Nanobody substitutions against a Ruminococcus phage major tail protein

The surface covered by this nanobody was mostly beta strand, bordered by loops, on a TP901-1 family phage major tail protein from Ruminococcus. It combined many lysines and arginines with hydrophobic side chains and stretches of accessible backbone. All structures and outcomes described here were predicted by computation, and none was measured in an experiment.

Target sequence: MGKLVKRSQRRAYYGVPAAESGTTTYTRMTKFTSLSKSKNPKTYSRQYVDEDAAIEDVVGYAESISYAFDEEVGNTVHADIANIADEEQLGEDAVREIIVVFLDQEGETSGSKRAVKRSYAVIPNGEGDKVEAYTRAGDFKCRGPQVFGEVTSTDDWKTVTFTADT

Starting nanobody: AVQLQASGGGFVQPGGSLRLSCAASGISVLYMVMGWFRQAPGKEREFVSYINGPLGKTYYEDSVKGRFTISRDNSKNTVYLQMNSLRAEDTATYYCAADSSIDSDDGEFDYWGQGTQVTVSS

Backbone model:
């Protein structure tokens, strides 16, 4: 095992959309058995629409995050991911934001922390039979650039408010 | 598959310099916490330095501050450790490592390279 680095603490937040208002609540991703960047980024040239020359890959490597969890009743993050899978949501309907908060990095605003937000396609790829504890697995596939900023919280870091850098 | 290939080690006299490289594949050094660790014979592996990929923030173990510099080249997906003013106590096998978790309370590194030997001796 590698040596622990006590100052490298991170917390992940998932943007749960509100059906009525379209407001996104960034809620702590709790009770996951896996949340890690573990896939080999696909290395291929991308062609953007109407370009006649080979276009260099946008960021070099396409980011992917593997996820797994045993579905917990009342966990709104688990429920949203499960709903995407169960309703077979596709395209933009399956795109969500994840914020990674760096707890060891203070922001400019008092009490804030540095954070990075990015959009991902939610790609479910492992489901068991529905029982009391339903196992879900899949990947978040990068769908946009990193947005740098900072976060604050008023509810003991259960949710965060993101402010992008200008 | 994730692979980390460390290179650039060698023999150097005290006061000399070396530059270590860690070429990564299967992960992006821009998006991970990338680190250097070292292990001398008969000693525990110890932290040397890390770089927070997304933020570009760096940290150093106290004994190497001001002498070692961690950096990266995103176009080559490579992390470097520039080691200046080397001392006999810097003699060790140096390992490149990555922490791929996006939610971590302890910063445990889960991918490790093979290591490269650095020997500082007259």
């Amino acid at each position: 095992m590698g040596k622990l680095v006590k100052r490298s603490q991170r917390r992940a937040y998932y943007g749960v959309p509100a059906a009525e208002s379209g407001t996104t609540t960034y809620t702590r991703m709790t009770k996951f058995t896996s949340l890690s960047k573990s896939k080999n980024p696909k290395t291929y040239s991308r062609q953007y629409v109407d370009e006649d020359a080979a276009i260099e890959d946008v960021v070099g490597y396409a980011e992917s995050i593997s996820y797994a969890f045993d579905e917990e009743v009342g966990n709104t993050v688990h429920a949203d991911i499960a709903n995407i899978a169960d309703e077979e949501q596709l395209g933009e309907d399956a795109v969500r934001e994840i914020i990674v908060v760096f707890l060891d990095q203070e922001g400019e605003t008092s009490g804030s922390k540095r954070a990075v937000k990015r959009s991902y396609a939610v790609i479910p790829n492992g489901e068991g039979d529905k029982v009391e504890a339903y196992t879900r697995a899949g990947d978040f596939k990068c769908r946009g650039p990193q947005v740098f900023g900072e976060v604050t919280s008023t509810d003991d870091w259960k949710t965060v408010t993101f402010t992008a850098d200008t | 598959a994730v692979q980390l290939q460390a290179s650039g080690g060698g023999f150097v006299q005290p006061g000399g310099s070396l530059r270590l490289s860690c070429a990564a594949s299967g992960i992006s050094v821009l998006y991970m916490v990338m680190g250097w660790f070292r292990q001398a014979p008969g000693k525990e592996r110890e932290f040397v330095s890390y770089i927070n990929g997304p933020l570009g923030k760096t940290y150093y173990e106290d004994s190497v501050k001001g002498r070692f510099t961690i950096s990266r080249d995103n176009s080559k997906n490579t992390v470097y450790l520039q080691m200046n003013s080397l001392r006999a106590e810097d003699t060790a096998t140096y390992y490149c490592a990555a922490d791929s978790s996006i939610d971590s309370d302890d910063g445990e590194f889960d991918y490790w390279g093979q290591g490269t030997q650095v020997t500082v001796s007259s």

Numbering runs sequentially along each chain and does not follow an antibody scheme. At the outset, the binder's CDR1 lay against target Lys37, CDR2 covered target Phe102 and Gln105, and CDR3 ran along target Gln9 to Ala12 and Leu35 to Lys37. Each mutant was made from the running best, initially the starting nanobody, and compared with it.

1. Serine 100 to glutamine changed a CDR3 residue that rested against target Lys37 and shared a backbone hydrogen bond with it. The mutant ranked worse and was dropped. It could not be placed reliably on the target, and since glutamine can make the same backbone bond, the contacts left the cause unclear.

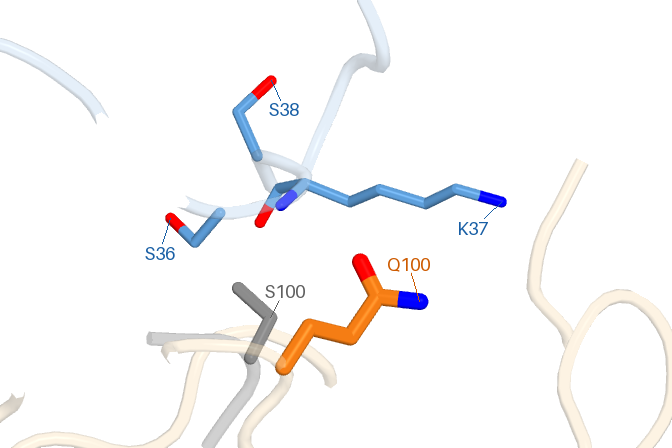
Serine 100 to glutamine near target Ser36, Lys37 and Ser38, with the old side chain in gray, the new one in orange and target residues in blue. Here and below, any dashes link polar atoms that lie close in one sampled model; a bond that most other predictions lack is treated as absent in the text.

2. Aspartate 105 to tyrosine replaced a CDR3 residue with a backbone hydrogen bond to target Gln9. This substitution was expected to reduce affinity greatly and was not kept. No dependable binding geometry emerged, but a small acid may suit this arginine-rich part of the target better than a bulky neutral ring.

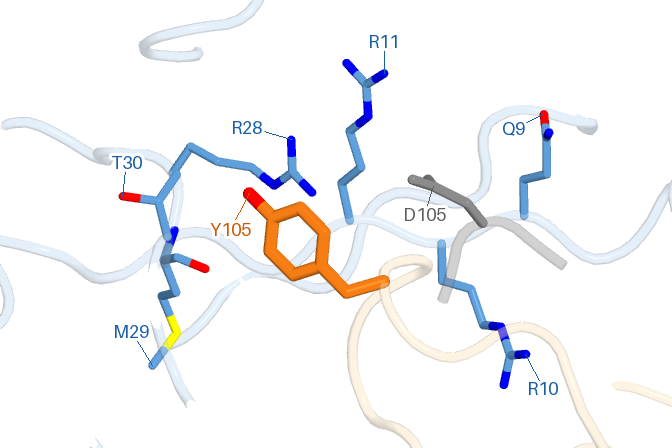
Aspartate 105 to tyrosine, overlaid on the earlier design's pose, near target Gln9, Arg10, Arg11 and Arg28.

3. Serine 100 to proline was paired with serine 104 to glutamate. These CDR3 serines made main-chain hydrogen bonds with target Lys37 and Arg10, respectively. The pair ranked far worse, leaving the starting design in place, and its position on the target was uncertain. Proline lacks an amide hydrogen and restricts the backbone, so it may have disrupted the pairing, although the glutamate could also have been responsible.

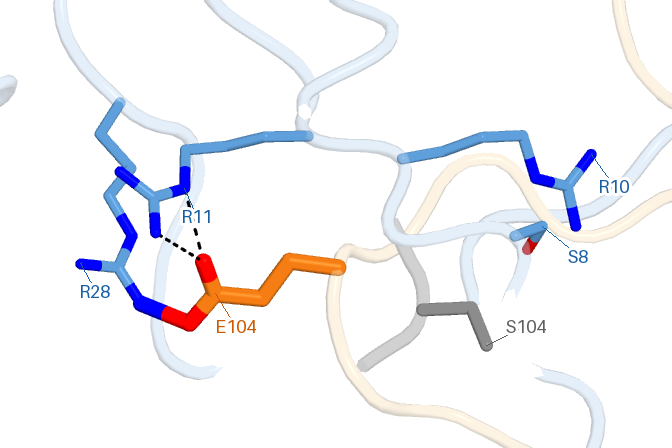
Serine 104 to glutamate beside target Ser8, Arg10, Arg11 and Arg28.

4. Valine 33 to isoleucine added a carbon to a CDR1 side chain that leaned on target Arg10. The mutant ranked better and became the running best. Ile33 only grazed Arg10, and binder Lys57 lost its packing against target Gln105, so the contacts did not explain the gain. Better packing within the nanobody was one possibility.

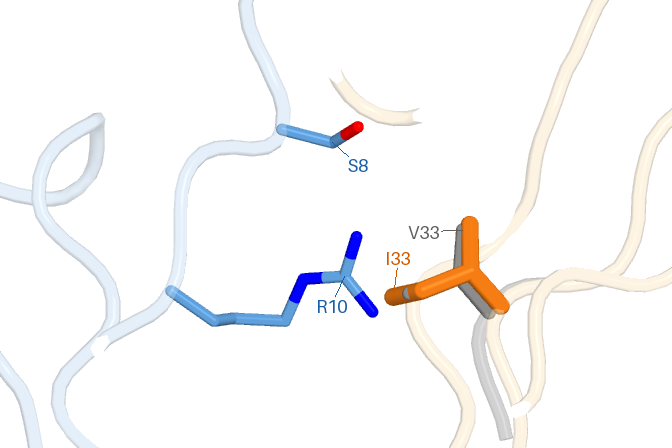
Valine 33 to isoleucine next to target Ser8 and Arg10.

5. Proline 54 to valine altered a CDR2 residue that sat against target Phe102. A reduction in affinity was predicted, so the proline stayed. Val54 actually reached more of the target, touching Val116 and Phe148 as well as Phe102, and binder Lys57 regained target Gln105. The rigidity that proline gave the loop may have been worth more than the added hydrophobic contact.

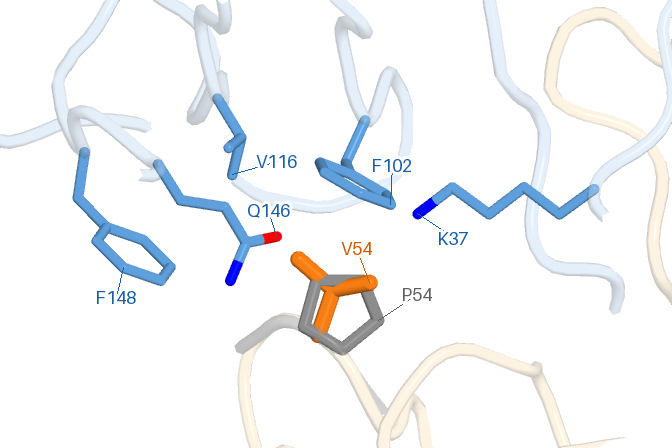
Proline 54 to valine with target Phe102, Val116 and Phe148.

6. Tyrosine 59 to leucine exchanged a CDR2 residue that hydrogen-bonded to target Gln105. The ranking was essentially unchanged, and the running best kept its tyrosine. Leu59 just brushed target Arg7, while binder Lys57 settled against Gln105. Either the hydrogen bond contributed little or the lysine contact made up for it.

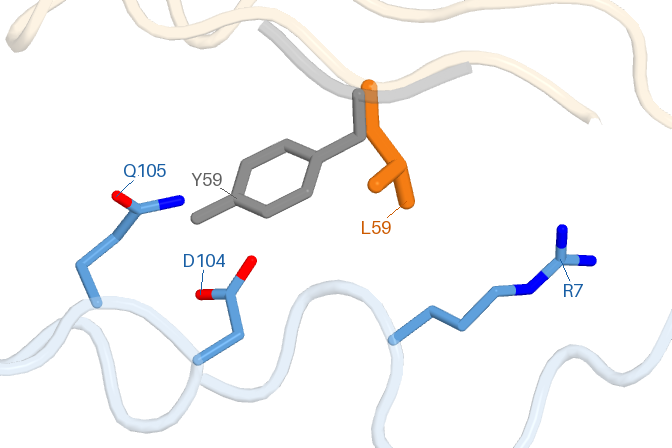
Tyrosine 59 to leucine near target Arg7, Asp104 and Gln105.

7. Asparagine 52 to leucine in CDR2 came with isoleucine 102 to alanine in CDR3. Asn52 touched target Phe102, while Ile102 nestled among target Ala12, Leu35, Lys37, Ile65 and Val100 and paired its backbone with Leu35. This mutant ranked far worse and was discarded. It gave no trustworthy pose. Alanine probably left the hydrophobic pocket underfilled, but its effect could not be separated from that of the leucine.

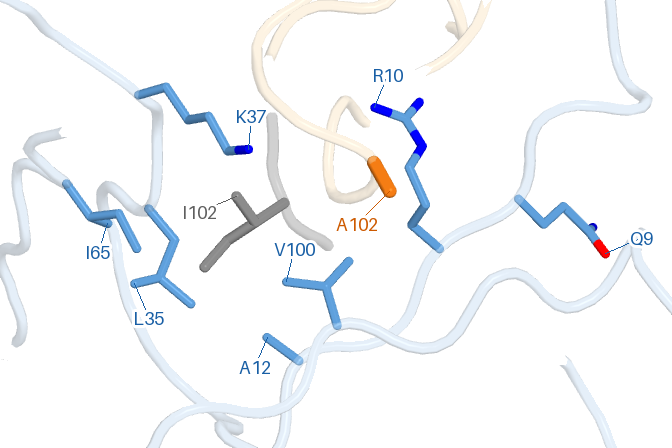
Isoleucine 102 to alanine, overlaid on the earlier design's pose, among target Ala12, Leu35, Lys37, Ile65 and Val100.

8. Serine 100 to arginine and serine 101 to lysine put positive charges into CDR3, where the serines made backbone hydrogen bonds to target Lys37 and Arg10, respectively. Predicted affinity stayed about level, and neither was carried forward. Both bonds survived, and Arg100 added contact with target Ser36 and a hydrogen bond to the Lys37 backbone. Binder Phe37 and Lys57 picked up target Val5 and Gln105, while binder Tyr31 lost its packing against target Lys37 and Glu63. The gains and losses may have cancelled.

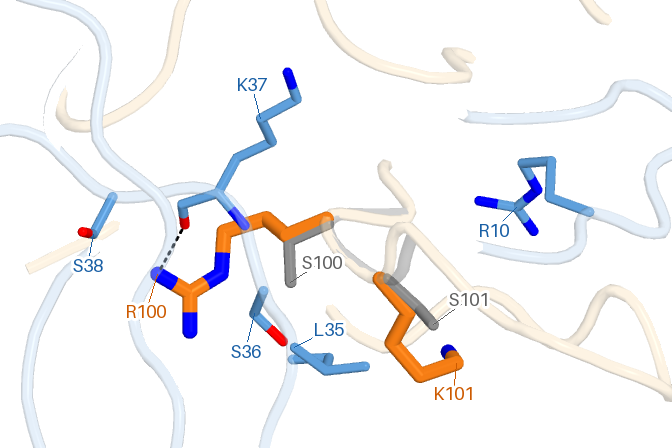
Serine 100 to arginine and serine 101 to lysine alongside target Arg10, Ser36 and Lys37.

9. Tyrosine 59 to asparagine and isoleucine 102 to valine shortened both a hydrogen-bond partner of target Gln105 and the residue in the hydrophobic pocket. The mutant ranked about the same, so the running best stood. Val102 lost target Ala12 but kept the other pocket contacts and the backbone bond, and Asn59 scarcely reached target Lys6. Binder Phe37 and Lys57 again met target Val5 and Gln105, and binder Tyr31 stopped packing against target Lys37. The pocket apparently tolerated a slightly smaller branched side chain.

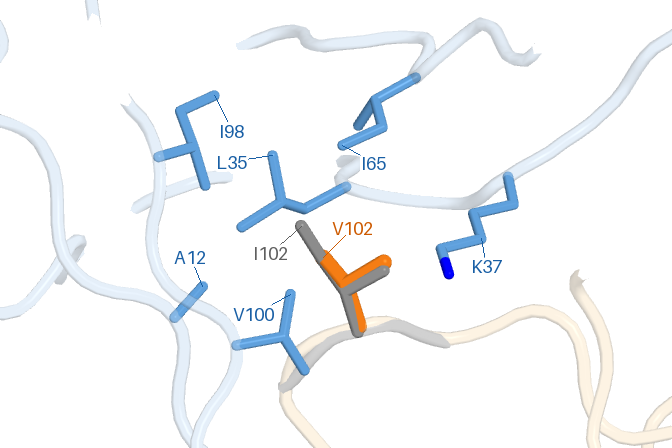
Isoleucine 102 to valine among target Ala12, Leu35, Ile65 and Val100.

10. Serine 28 to phenylalanine and asparagine 52 to tryptophan introduced rings where CDR1 touched target Tyr61 and CDR2 touched target Phe102. Together they were expected to reduce affinity sharply, and both were dropped. The complex could not be modelled with confidence. As in mutant 7, a larger hydrophobic residue had replaced Asn52, which hinted at limited room there, though neither mutant tested that position alone.

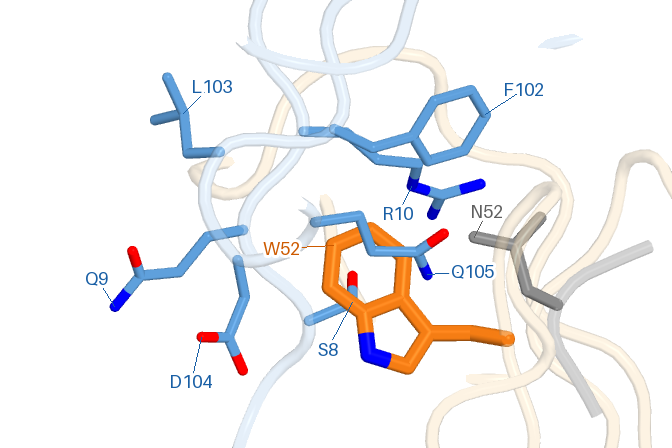
Asparagine 52 to tryptophan near target Ser8, Arg10, Phe102 and Asp104.

11. Serine 28 to tyrosine, at the contact with target Tyr61, was combined with isoleucine 102 to tryptophan, in the pocket around target Leu35. The combination ranked far worse and was set aside. No convincing placement was found. Tryptophan was plausibly too large for a pocket that accommodated isoleucine and valine, but this pair alone could not assign the blame.

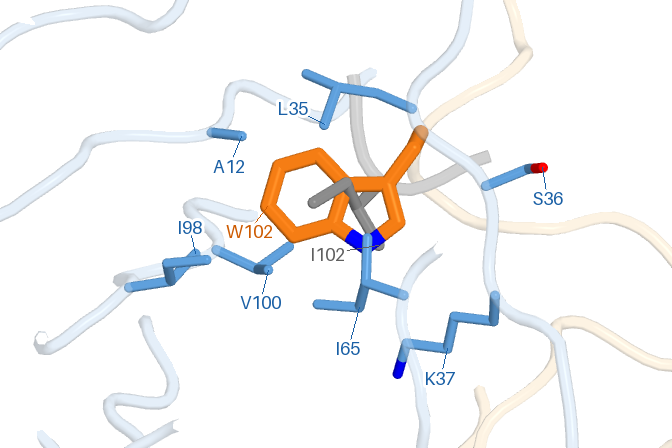
Isoleucine 102 to tryptophan, overlaid on the earlier design's pose, with target Leu35, Ile65, Ile98 and Val100.

12. Lysine 57 to threonine changed a CDR2 residue that made only glancing contact with target Gln105. The substitution was expected to enhance affinity, and it joined Ile33 in the running best. Thr57 both packed against Gln105 and hydrogen-bonded to it, although binder Tyr31 lost its packing with target Lys37. A short hydroxyl-bearing side chain probably met the glutamine amide more readily than a long, flexible lysine.

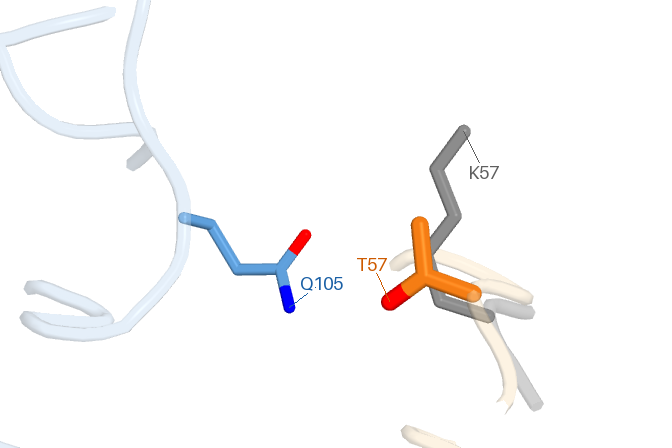
Lysine 57 to threonine beside target Gln105.

13. Leucine 55 to phenylalanine enlarged a CDR2 residue lying against target Phe102, Gln105, Arg114 and Phe148. It ranked far worse, and leucine was retained. The ring gained target Ala115 and Val116 but gave up Gln105, while binder Phe37 and Tyr50 lost their packing against target Lys3 and Ser8. Fitting in the larger ring may have shifted the nanobody at the expense of contacts elsewhere.

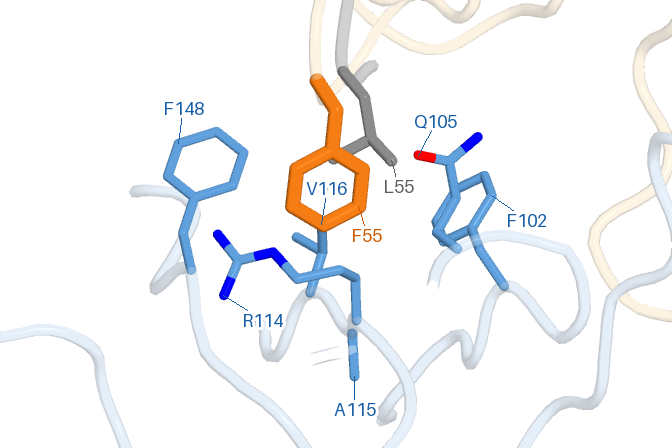
Leucine 55 to phenylalanine with target Phe102, Gln105, Arg114, Val116 and Phe148.

14. Aspartate 105 to leucine replaced a residue that, in the running best, formed a salt bridge with target Arg11 as well as its backbone bond to target Gln9. Predicted affinity fell steeply, so the aspartate stayed. The mutant had no well-defined pose. Leucine and tyrosine had each fared badly here as single substitutions, suggesting that the negative charge mattered.

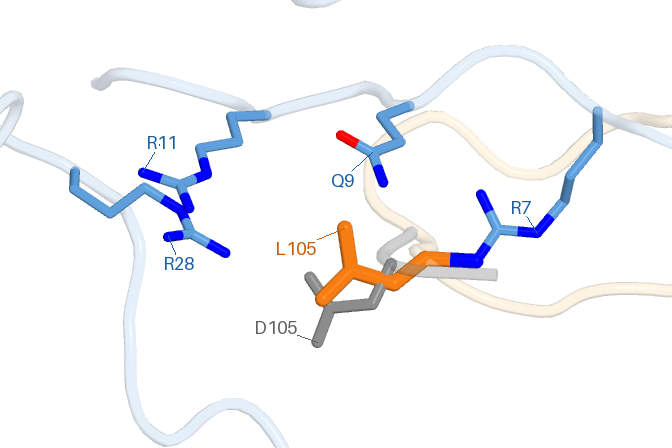
Aspartate 105 to leucine near target Arg7, Gln9, Arg11 and Arg28.

15. Leucine 55 to histidine put a polar ring where the leucine met target Phe102, Gln105, Arg114 and Phe148. The mutant ranked far worse and was not kept. His55 held all of those contacts except Gln105. Binder Pro54 gained target Val116, but binder Tyr31 and Phe37 no longer packed against target Arg118 and Lys3. Both rings tried here lost Gln105 and disturbed distant contacts, so leucine's branched aliphatic shape seemed the better fit.

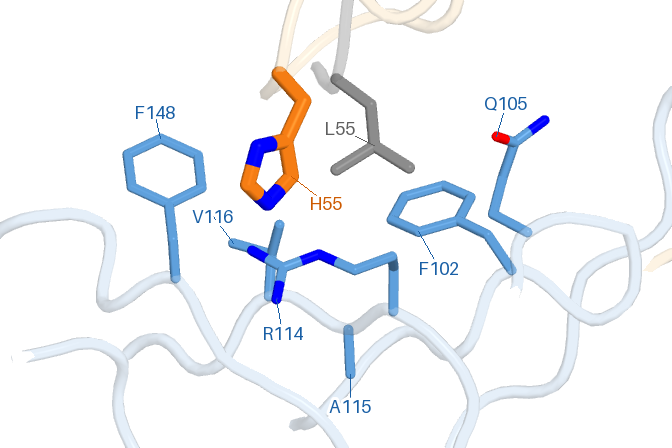
Leucine 55 to histidine with target Phe102, Gln105, Arg114 and Phe148.

16. Aspartate 103 to leucine and glutamate 108 to proline removed two acids from CDR3. Asp103 lay against target Arg11, hydrogen-bonded to the backbone of target Ala12 and formed a salt bridge with target Arg28, while Glu108 touched target Leu4. A large reduction in affinity was expected, and the pair was rejected. Its binding mode was unresolved. Leucine could not supply the aspartate's polar interactions, and proline may also have distorted the loop.

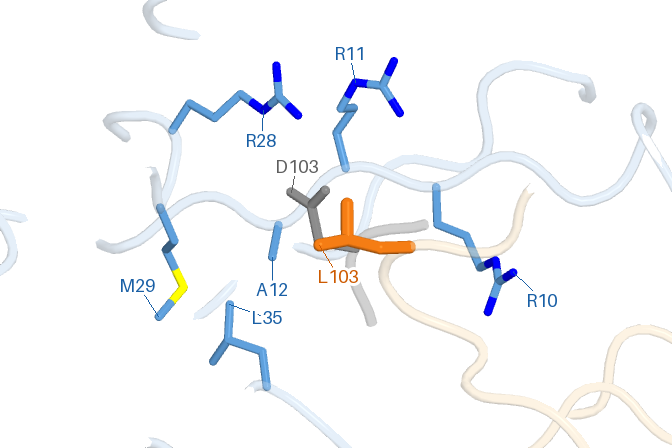
Aspartate 103 to leucine, overlaid on the earlier design's pose, beside target Arg11, Ala12 and Arg28.

17. Serine 28 to tyrosine and leucine 30 to glutamate both fell in CDR1. By then Ser28 had no consistent target contact, and Leu30 only skimmed target Gln146. This mutant ranked better, and both substitutions entered the running best. Tyr28 rested against target Lys39 and Ala62, Glu30 stayed at the fringe of Gln146, and binder Glu108 lost contact with target Leu4. The new ring packing may have helped, as may an extra negative charge near a basic surface, but neither was tested separately.

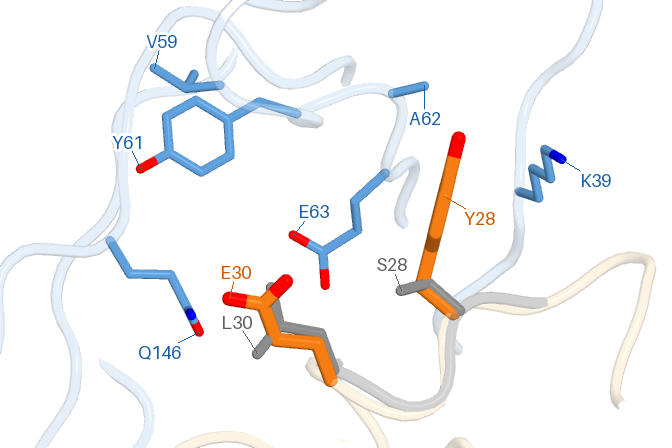
Serine 28 to tyrosine and leucine 30 to glutamate near target Lys39, Tyr61, Ala62 and Gln146.

18. Tyrosine 28 to glutamate was made together with tyrosine 50 to threonine. Tyr28 touched target Lys39 and Ala62, while Tyr50 in CDR2 lay against target Ser8 and hydrogen-bonded to target Asp104 and the Arg7 backbone. The result ranked far worse, leaving the running best unchanged. No reliable complex was obtained. Threonine was probably too short to make the same hydrogen bonds, and losing the ring at position 28 may have added to the cost.

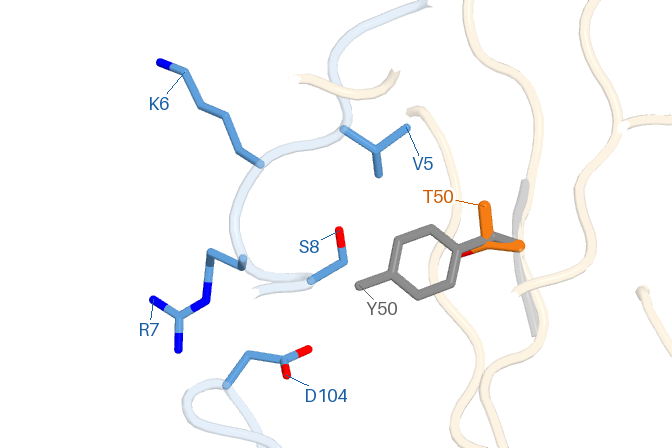
Tyrosine 50 to threonine, overlaid on the earlier design's pose, near target Arg7, Ser8 and Asp104.

The best design overall was mutant 17, which carried serine 28 to tyrosine, leucine 30 to glutamate, valine 33 to isoleucine and lysine 57 to threonine. It ranked far better than the starting nanobody, and its interface was predicted with confidence.

Final sequence: AVQLQASGGGFVQPGGSLRLSCAASGIYVEYMIMGWFRQAPGKEREFVSYINGPLGTTYYEDSVKGRFTISRDNSKNTVYLQMNSLRAEDTATYYCAADSSIDSDDGEFDYWGQGTQVTVSS

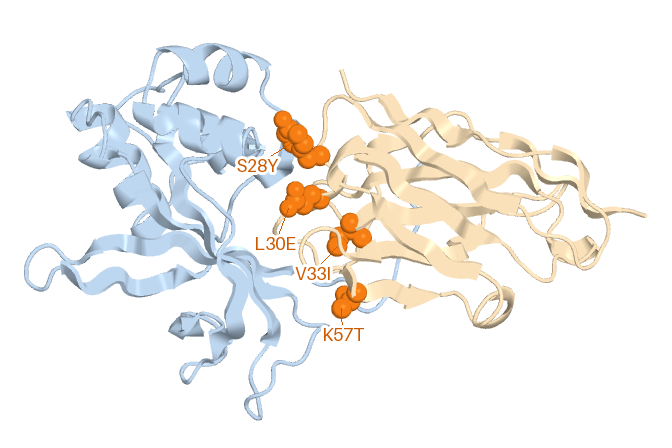
The whole final complex, with the target in pale blue, the binder in pale orange and the side chains that differ from the start as orange spheres.

Against this target, the predictions favored a CDR3 that paired its backbone with target Arg10, Leu35 and Lys37 and placed a branched aliphatic residue, isoleucine or possibly valine, at binder position 102. They also favored acids facing the target's arginines. In the final model, binder Asp99, Asp103 and Asp105 formed salt bridges with target Arg10, Arg28 and Arg11, respectively, with the most direct evidence of importance at position 105.

In CDR2, the preferred arrangement put Asn52, Pro54 and Leu55 over target Phe102, Tyr50 within bonding reach of target Asp104, and a short polar Thr57 against target Gln105. Binder position 59 was more permissive. In CDR1, the predictions favored Ile33 and the combination of Tyr28 with Glu30. Binder Tyr31 made broad contact around target Lys37 and Arg118 but was never varied.

The clearest things to avoid in the binder were rings at position 55 and bulky neutral residues at 105, followed by valine at 54 and glutamine at 100. Paired substitutions argued less directly against much smaller or larger residues at 102, large hydrophobic residues at 52, new prolines in CDR3, and the loss of Tyr50 or Asp103. At positions 54 and 55, touching more of the target did not by itself enhance predicted affinity.